The target is a putative NAD(P)H nitroreductase from Gammaproteobacteria: MDAIELLTQRTSCGMLEAPAPTAKQLELMFQAASRAPDHGLLRPYRFLTIQGSALDRLGQLYLDASLVKNPDIEEAQRNRLLNMPLRAPMIVVAIAVIQQHPKVPEIEQVMTAACAAQAVVQAAYAQGVGAMWRSGDLMFDANVQKGLGLNDNEEIVGFIYLGQPMRDRQAPEMDQSLYVAEWTGE

The starting design is a 67-residue minibinder: GRSEEEKEELLKYLMKMKGQSKAPIDKEFAYEFIEDFESDTGLKFTEEEKDEVIERFQELVKELEKQ

Computed backbone of the complex, before any changes:
């Protein structure tokens, strides 16, 4: 795929089926992630890969964490929580690893982690792997974070769902004049 | 409204996802798959159309479970 075509045509895909990405495809995704702009070369990110029966355990973690906050959750909502990770054959959890630094503020470290996560998504698209970066209240839940092994200085940046794309979607047209302007200093 | 062909396409997608799931896809969870379908395809379904397809889906799941 042409590099500019990749950068300008990439779209997310929510309709994902088996199989999960291969080990080689994942390796290239994480190589791409390592090229994120990184003030101070801190590498303020790490990734977890979740597939197979681990997806079921993630669903159980979601349910257990939610029951702590509300033990009366109805059966339909409990089933939804258990099944949420099963929307794709793999999830990559992107994590910001934040350190105290005299010159690199926390926000810059989180931004680098987001750039690394975006590179995973772009490398997925370049290899014909469907990807959808999802968020939601569960990524901010302390019990979910603890169950995923996050330390106190870490934040989830996103849950990247990965699989075989069931649809090809065209990038929408955008009027750049709504978002891009010249600053002249005047 | 959506055509019968478009509704059948959504139904096939729900049946595919059922084959991948170990737990039941109830009405609330089915709406999340429908949202993904709408986003990826650009098709928009009314609430009545979504309910109709979900009802057909649930009937098909029951029929398969008898076999």
């Amino acid at each position: 795929m042409d590099a500019i075509e990749l950068l300008t045509q990439r779209t997310s895909c929510g309709m994902l089926e088996a199989p999960a990405p291969t080990a080689k495809q994942l390796e290239l995704m994480f190589q791409a992630a390592s090229r994120a702009p990184d003030h101070g070369l801190l590498r303020p990110y790490r990734f977890l890969t979740i597939q197979g029966s681990a997806l079921d355990r993630l669903g159980q973690l979601y349910l257990d964490a939610s029951l702590v906050k509300n033990p009366d959750i109805e059966e339909a909502q409990r089933n939804r929580l258990l099944n949420m990770p099963l929307r794709a054959p793999m999830i990559v959890v992107a994590i910001a690893v934040i350190q105290q630094h005299p010159k690199v503020p926390e926000i810059e470290q989180v931004m680098t982690a987001a750039c690394a996560a975006q590179a995973v998504v772009q490398a997925a698209y370049a290899q014909g792997v469907g990807a959808m970066w999802r968020s939601g209240d569960l990524m901010f839940d302390a019990n979910v974070q603890k169950g995923l092994g996050l330390n106190d200085n870490e934040e989830i940046v996103g849950f990247i769902y990965l699989g075989q794309p069931m649809r090809d979607r065209q990038a929408p047209e955008m009027d750049q004049s709504l978002y891009v302007a010249e600053w002249t200093g005047e | 409204g959506r055509s019968e062909e478009e509704k059948e396409e959504l139904l096939k997608y729900l049946m595919k996802m059922k084959g991948q799931s170990k737990a039941p896809i109830d009405k609330e969870f089915a709406y999340e798959f429908i949202e993904d379908f709408e986003s990826d395809t650009g098709l928009k379904f009314t609430e009545e159309e979504k309910d109709e397809v979900i009802e057909r889906f649930q009937e098909l799941v029951k029929e398969l479970e008898k076999q």

The site on the target combines a loop running from S12 to A18, a helical face bearing N79, R80, N83, L86 and R87, the strand residue R134, and a second loop from M166 to R169. It is rich in arginine, with exposed backbone and a few hydrophobic side chains in between. The binder meets it with two helices and the loop that joins them. Helix 1 lays Y13 against the target's M15 and M166, while helix 2 presents the acidic E32, D36 and D40 to the arginines.

All structures here are models, so every effect on binding is a prediction and not a measurement. Each round mutates the best design so far, called the reference, and is compared with it.

Round 1 combines E9Q, S21E and D40N, and the variant underperforms in silico. In the reference, the binder's E9 forms a salt bridge with the target's R167, and loop residue S21 only grazes the target's N83 and L86. The binder's D40 pairs with the target's R169 and hydrogen-bonds to the backbone of G14 and M15. The variant has no reliable modeled placement, so its contacts cannot be read. Neutralizing two acids that face arginines is a plausible cost, though the mutations cannot be judged separately.

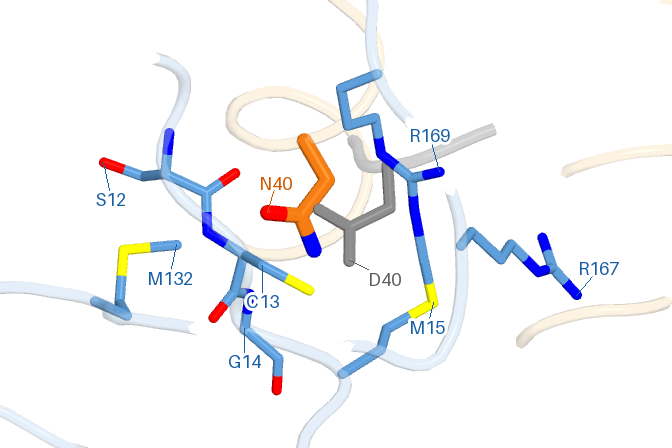
D40N is shown near the target's G14, M15, R167 and R169, with the old side chain in gray, the new one in orange and target residues in blue. Throughout, dashed lines are the polar contacts of just the one model drawn; some don't hold up in repeat predictions, and the text doesn't count them.

Round 2, with K22Y, D36Q and D40L, also underperforms in silico. The binder's K22 starts at the fringe of the target's D56 and L86, whereas D36 bridges the target's R87 and R134. Again the model finds no dependable arrangement. Glutamine lacks the charge for those bridges, and leucine cannot accept hydrogen bonds from the target's backbone as D40 does, so either could be responsible. The starting design remains the reference.

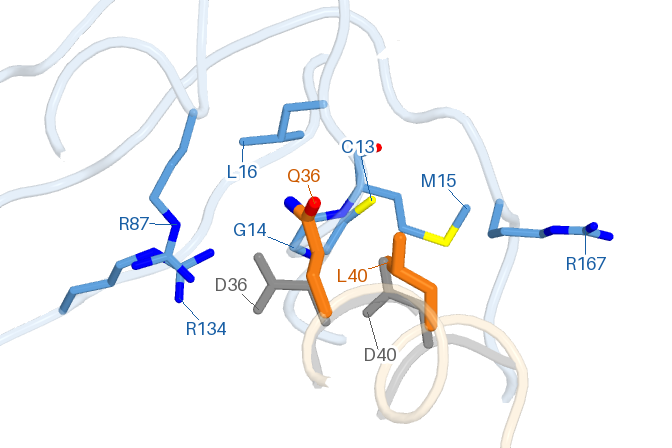
D40L and D36Q are shown near the target's G14, M15, R87 and R134, with the variant laid onto the earlier design's pose.

A23E and S39P come together in round 3 and underperform in silico. In the binder's loop, A23 only brushes the target's N83, while S39 in helix 2 hydrogen-bonds to the target's R169 through both backbone and side chain. The variant's position is uncertain. Proline may distort the helix that carries D36 and D40, although the new glutamate could also contribute.

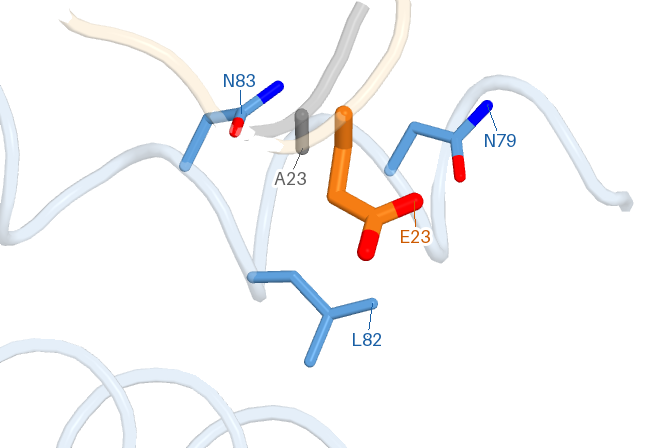
A23E is shown beside the target's N79, L82 and N83.

In round 4, Q20R alone outperforms the reference in silico. At the end of helix 1, the binder's glutamine rests on the target's E17 and hydrogen-bonds to the backbone of A18. Arginine instead reaches the backbone of the target's L16 and L86 and lies against A88. The binder's loop also engages more closely, with K22 contacting the target's N83 and L86 and A23 meeting N79, although F29 leaves the target's M84. A long hydrogen-bond donor seems to suit these exposed backbone carbonyls, even on an arginine-rich surface. Q20R is carried forward.

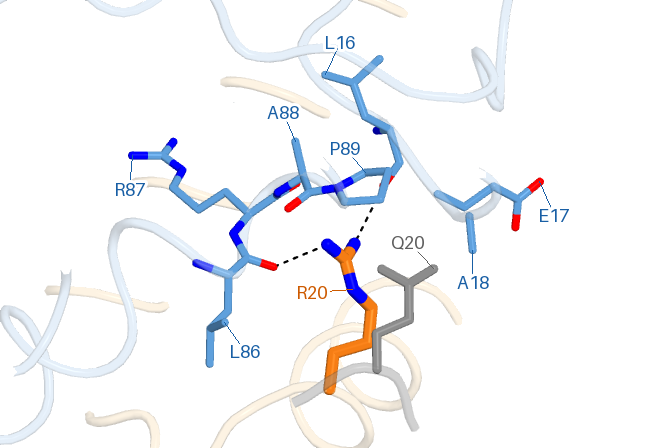
Q20R is shown among the target's L16, E17, A18, L86 and A88.

Round 5 tries K16L with F37E, and the pair performs about the same as the reference in silico. At binder position 16, leucine keeps contact with the target's E17 but gives up the lysine's salt bridge and its contact with M166. The binder's F37 covers the target's M15, which glutamate hardly reaches. The binder shifts, bringing Y13 onto the target's L16 and R87 while K22 and A23 lose their hydrogen bonds to N83. Gains and losses may cancel, and neither mutation is kept.

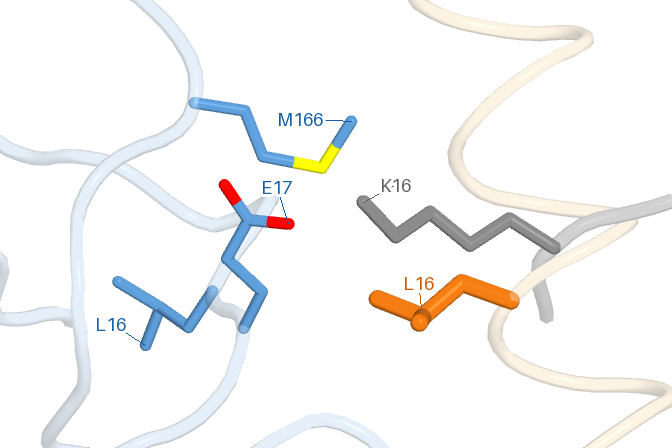
The binder's K16L is shown beside the target's L16, E17 and M166.

With E9D, A23N and F29E, round 6 outperforms the reference in silico by a wide margin. The binder's D9 preserves the salt bridge to the target's R167. N23 keeps the alanine's contact with the target's N79 and its backbone hydrogen bond to N83, and adds contact with L82 and a side-chain hydrogen bond to N83. E29 gives up the phenylalanine's contact with the target's R87, stays against R80 and also hydrogen-bonds to N83.

Nearby, the binder's D26 forms a salt bridge with the target's R80 and E28 settles against it, while the E32 bridge to R80 and the K22 hydrogen bond to N83 disappear. A richer polar network around the target's R80 and N83 is a reasonable explanation, but no single mutation can take the credit. All three enter the reference.

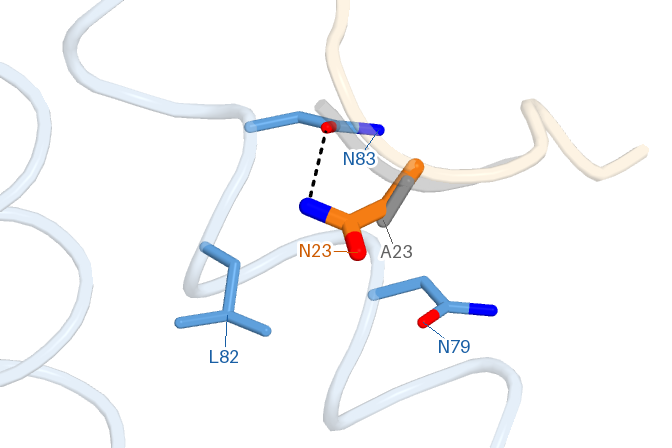
A23N is shown against the target's N79, L82 and N83.

Round 7 introduces N23R, P24I and F33K, and underperforms heavily in silico. The mutations remove the binder's asparagine from the target's N83, replace a proline that has little target contact but may stiffen the loop, and put lysine where F33 lies against the target's R87. No credible binding arrangement emerges. Charge repulsion and a disturbed loop are both possible causes.

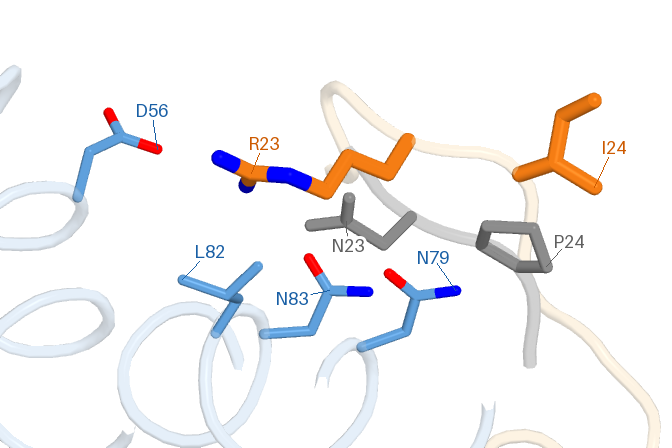
N23R and P24I are shown near the target's D56, N79, L82 and N83.

The single mutation I25W in round 8 underperforms markedly in silico. Neither isoleucine nor tryptophan at this binder loop position does more than skim the target's N83. The changes appear among the neighbors: S21 gains a hydrogen bond to the target's N83, but N23 loses its backbone hydrogen bond there and K22 comes away from the target's L86. The bulky ring probably reshapes the loop, a reminder that a residue with little direct contact can still matter.

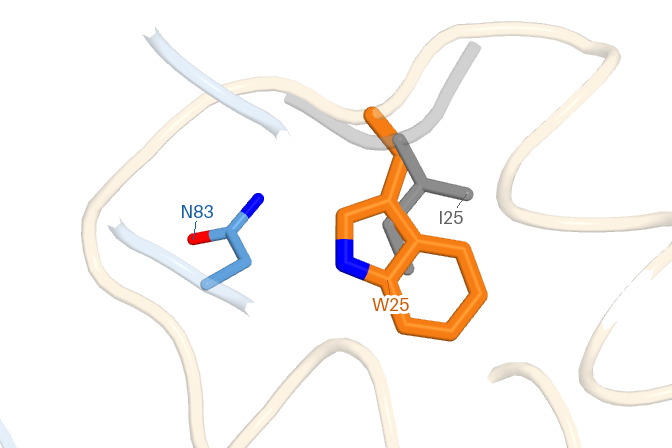
I25W is shown near the target's N83.

Round 9 tests S39K, which underperforms in silico. The binder's lysine keeps the backbone hydrogen bond to the target's R169 and adds side-chain contact with it. Elsewhere, the binder's D9 loses its salt bridge to the target's R167, and D40 no longer packs against G14. Those losses, or a positive charge beside an arginine, may outweigh the added contact. The reference is unchanged.

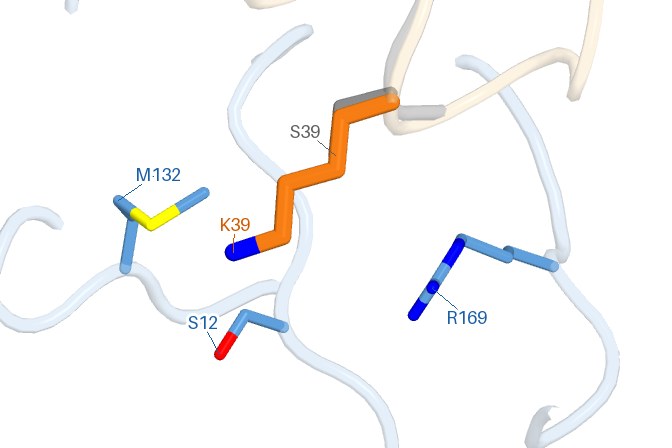
S39K is shown with the target's S12, M132 and R169.

In round 10, S21V together with S39K outperforms the reference in silico. Valine at binder position 21 sits against the target's N83, which serine scarcely reaches. K39 retains the backbone hydrogen bond to the target's R169, and the same D9 and D40 contacts are lost as in round 9. Because S39K alone underperforms, the comparison points to valine as the useful change, perhaps because its branched side chain fits the target's helix and steadies the binder's loop. Both mutations are carried forward, though valine is never tested without K39.

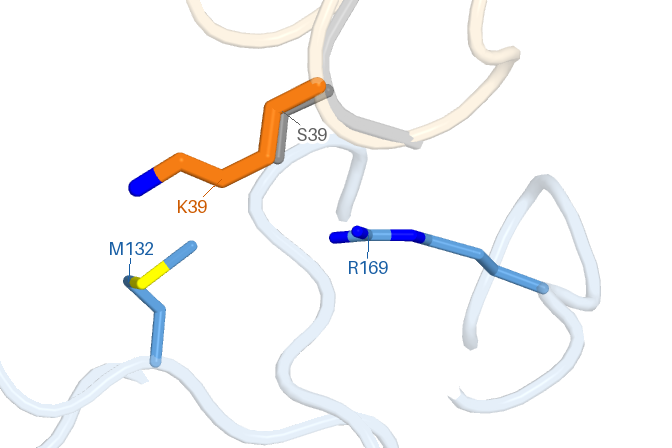
S39K is shown beside the target's M132 and R169.

Round 11 restores two starting residues through R20Q and E29F, and comes out roughly level with the reference in silico. The binder's R20 by now only rests on the target's L86, whereas glutamine hydrogen-bonds to the backbone of L16, L86 and R87. F29 trades the glutamate's hydrogen bond to the target's N83 for contact with R87. The binder's D26 and E28 lose contacts with the target's R80, but D9 regains R167 and V21 reaches L86. These look like two comparable ways of holding the site, so neither R20 nor E29 appears indispensable. The reference stays.

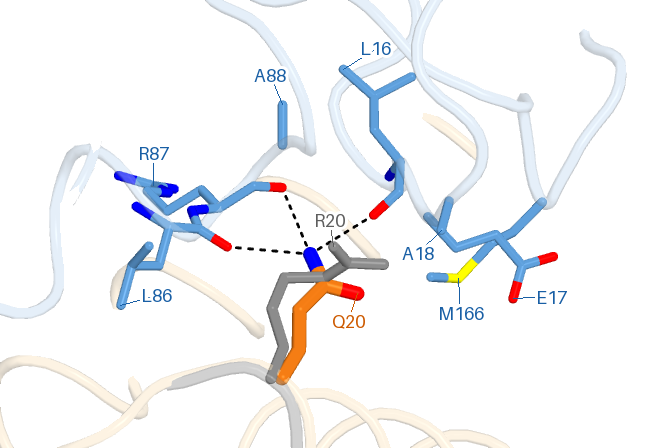
R20Q is shown among the target's L16, A18, L86 and R87.

D9N, P24V and D36S make up round 12, which underperforms severely in silico and cannot be placed with confidence. In the reference, the binder's D9 has no consistent partner and P24 is peripheral, while D36 bridges the target's R87 and R134. The short, neutral serine is therefore the leading suspect, although losing the loop's proline may add to the cost.

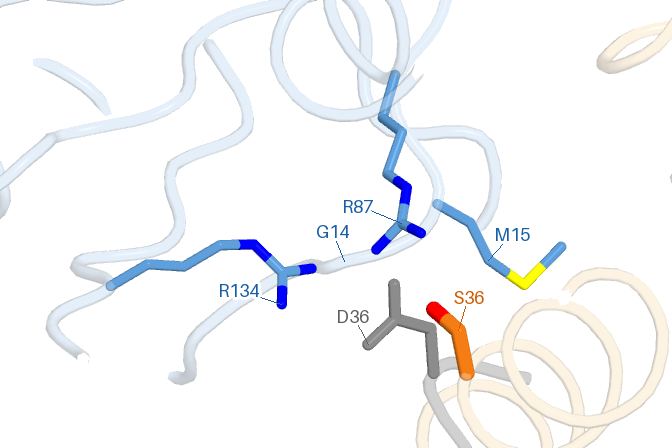
D36S is shown near the target's G14, M15, R87 and R134.

In round 13, D40K by itself underperforms by a large margin in silico. The binder's aspartate nestles against the target's C13 and M15 and hydrogen-bonds to the backbone of G14 and M15. With lysine, no trustworthy complex is modeled. A long cation cannot accept hydrogen bonds from backbone amides and would sit near the target's R167 and R169. The asparagine and leucine variants of earlier rounds are consistent with a need for a carboxylate here, though both carry other mutations.

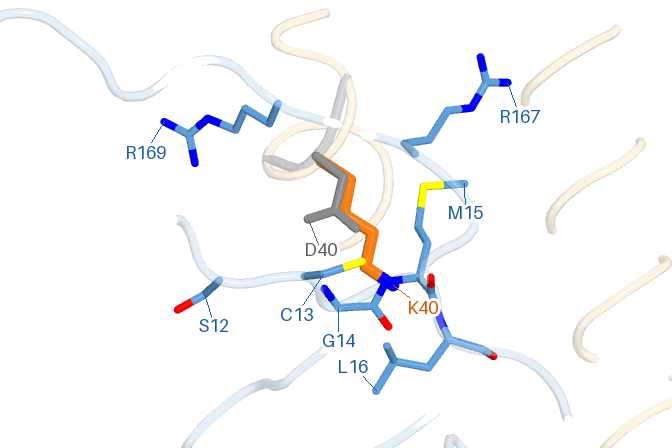
D40K is shown near the target's C13, G14, M15, R167 and R169, with the variant laid onto the earlier design's pose.

Round 14 pairs E28Y with E29R and strongly underperforms in silico. Both binder glutamates lie against the target's R80, with E28 forming a salt bridge and E29 hydrogen-bonding to N83. The variant's placement is unresolved. Since phenylalanine is tolerated at position 29, losing that acid alone is an unlikely explanation. Setting an arginine against the target's R80, removing the E28 bridge, or both together fit better.

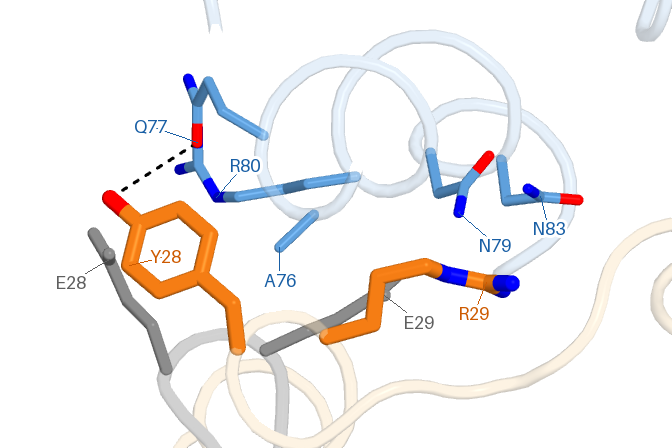
E29R and E28Y are shown near the target's A76, N79, R80 and N83.

D36N, the only mutation in round 15, underperforms sharply in silico. The binder's aspartate touches the target's G14 and pairs with R87 and R134, while the asparagine variant yields no convincing complex. Asparagine has nearly the same size and shape, so the negative charge is probably what matters. That reading also fits the variants carrying glutamine and serine here.

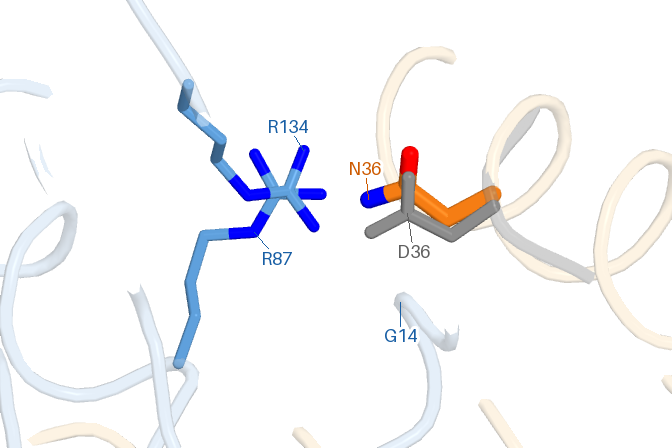
D36N is shown near the target's G14, R87 and R134, with the variant laid onto the earlier design's pose.

The best design overall comes from round 10 and carries E9D, Q20R, S21V, A23N, F29E and S39K. It far outperforms the starting design in silico, with a confidently modeled interface.

Its sequence is: GRSEEEKEDLLKYLMKMKGRVKNPIDKEEAYEFIEDFEKDTGLKFTEEEKDEVIERFQELVKELEKQ

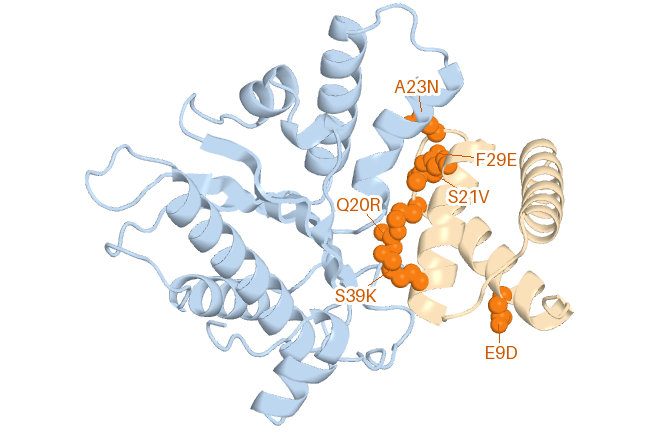
The whole final complex is shown with the target in pale blue, the binder in pale orange and the side chains that differ from the start as orange spheres.

The predictions favor a binder anchored by short acids on helix 2: D36 between the target's R87 and R134, and D40 against the backbone of G14 and M15. Around them, the binder's D26 and E28 pair with the target's R80, E32 pairs with R87, and K16 and K22 meet the target's E17 and D56. The binder's Y13, F33 and F37 provide aromatic contact with the target's M15, M166 and R87, although F37 can be replaced together with K16 at no evident cost.

Along the target's helix, the models favor valine at binder position 21 and, as part of a combined change, asparagine at 23, both against N83. Positions 20 and 29 allow some choice, with arginine and glutamate faring about as well as glutamine and phenylalanine. The predictions argue against neutralizing D36, reversing the charge of D40 or putting a bulky ring at position 25. Less conclusively, they disfavor proline within helix 2, replacing P24, and new positive charges facing the target's R80, R87 or R169.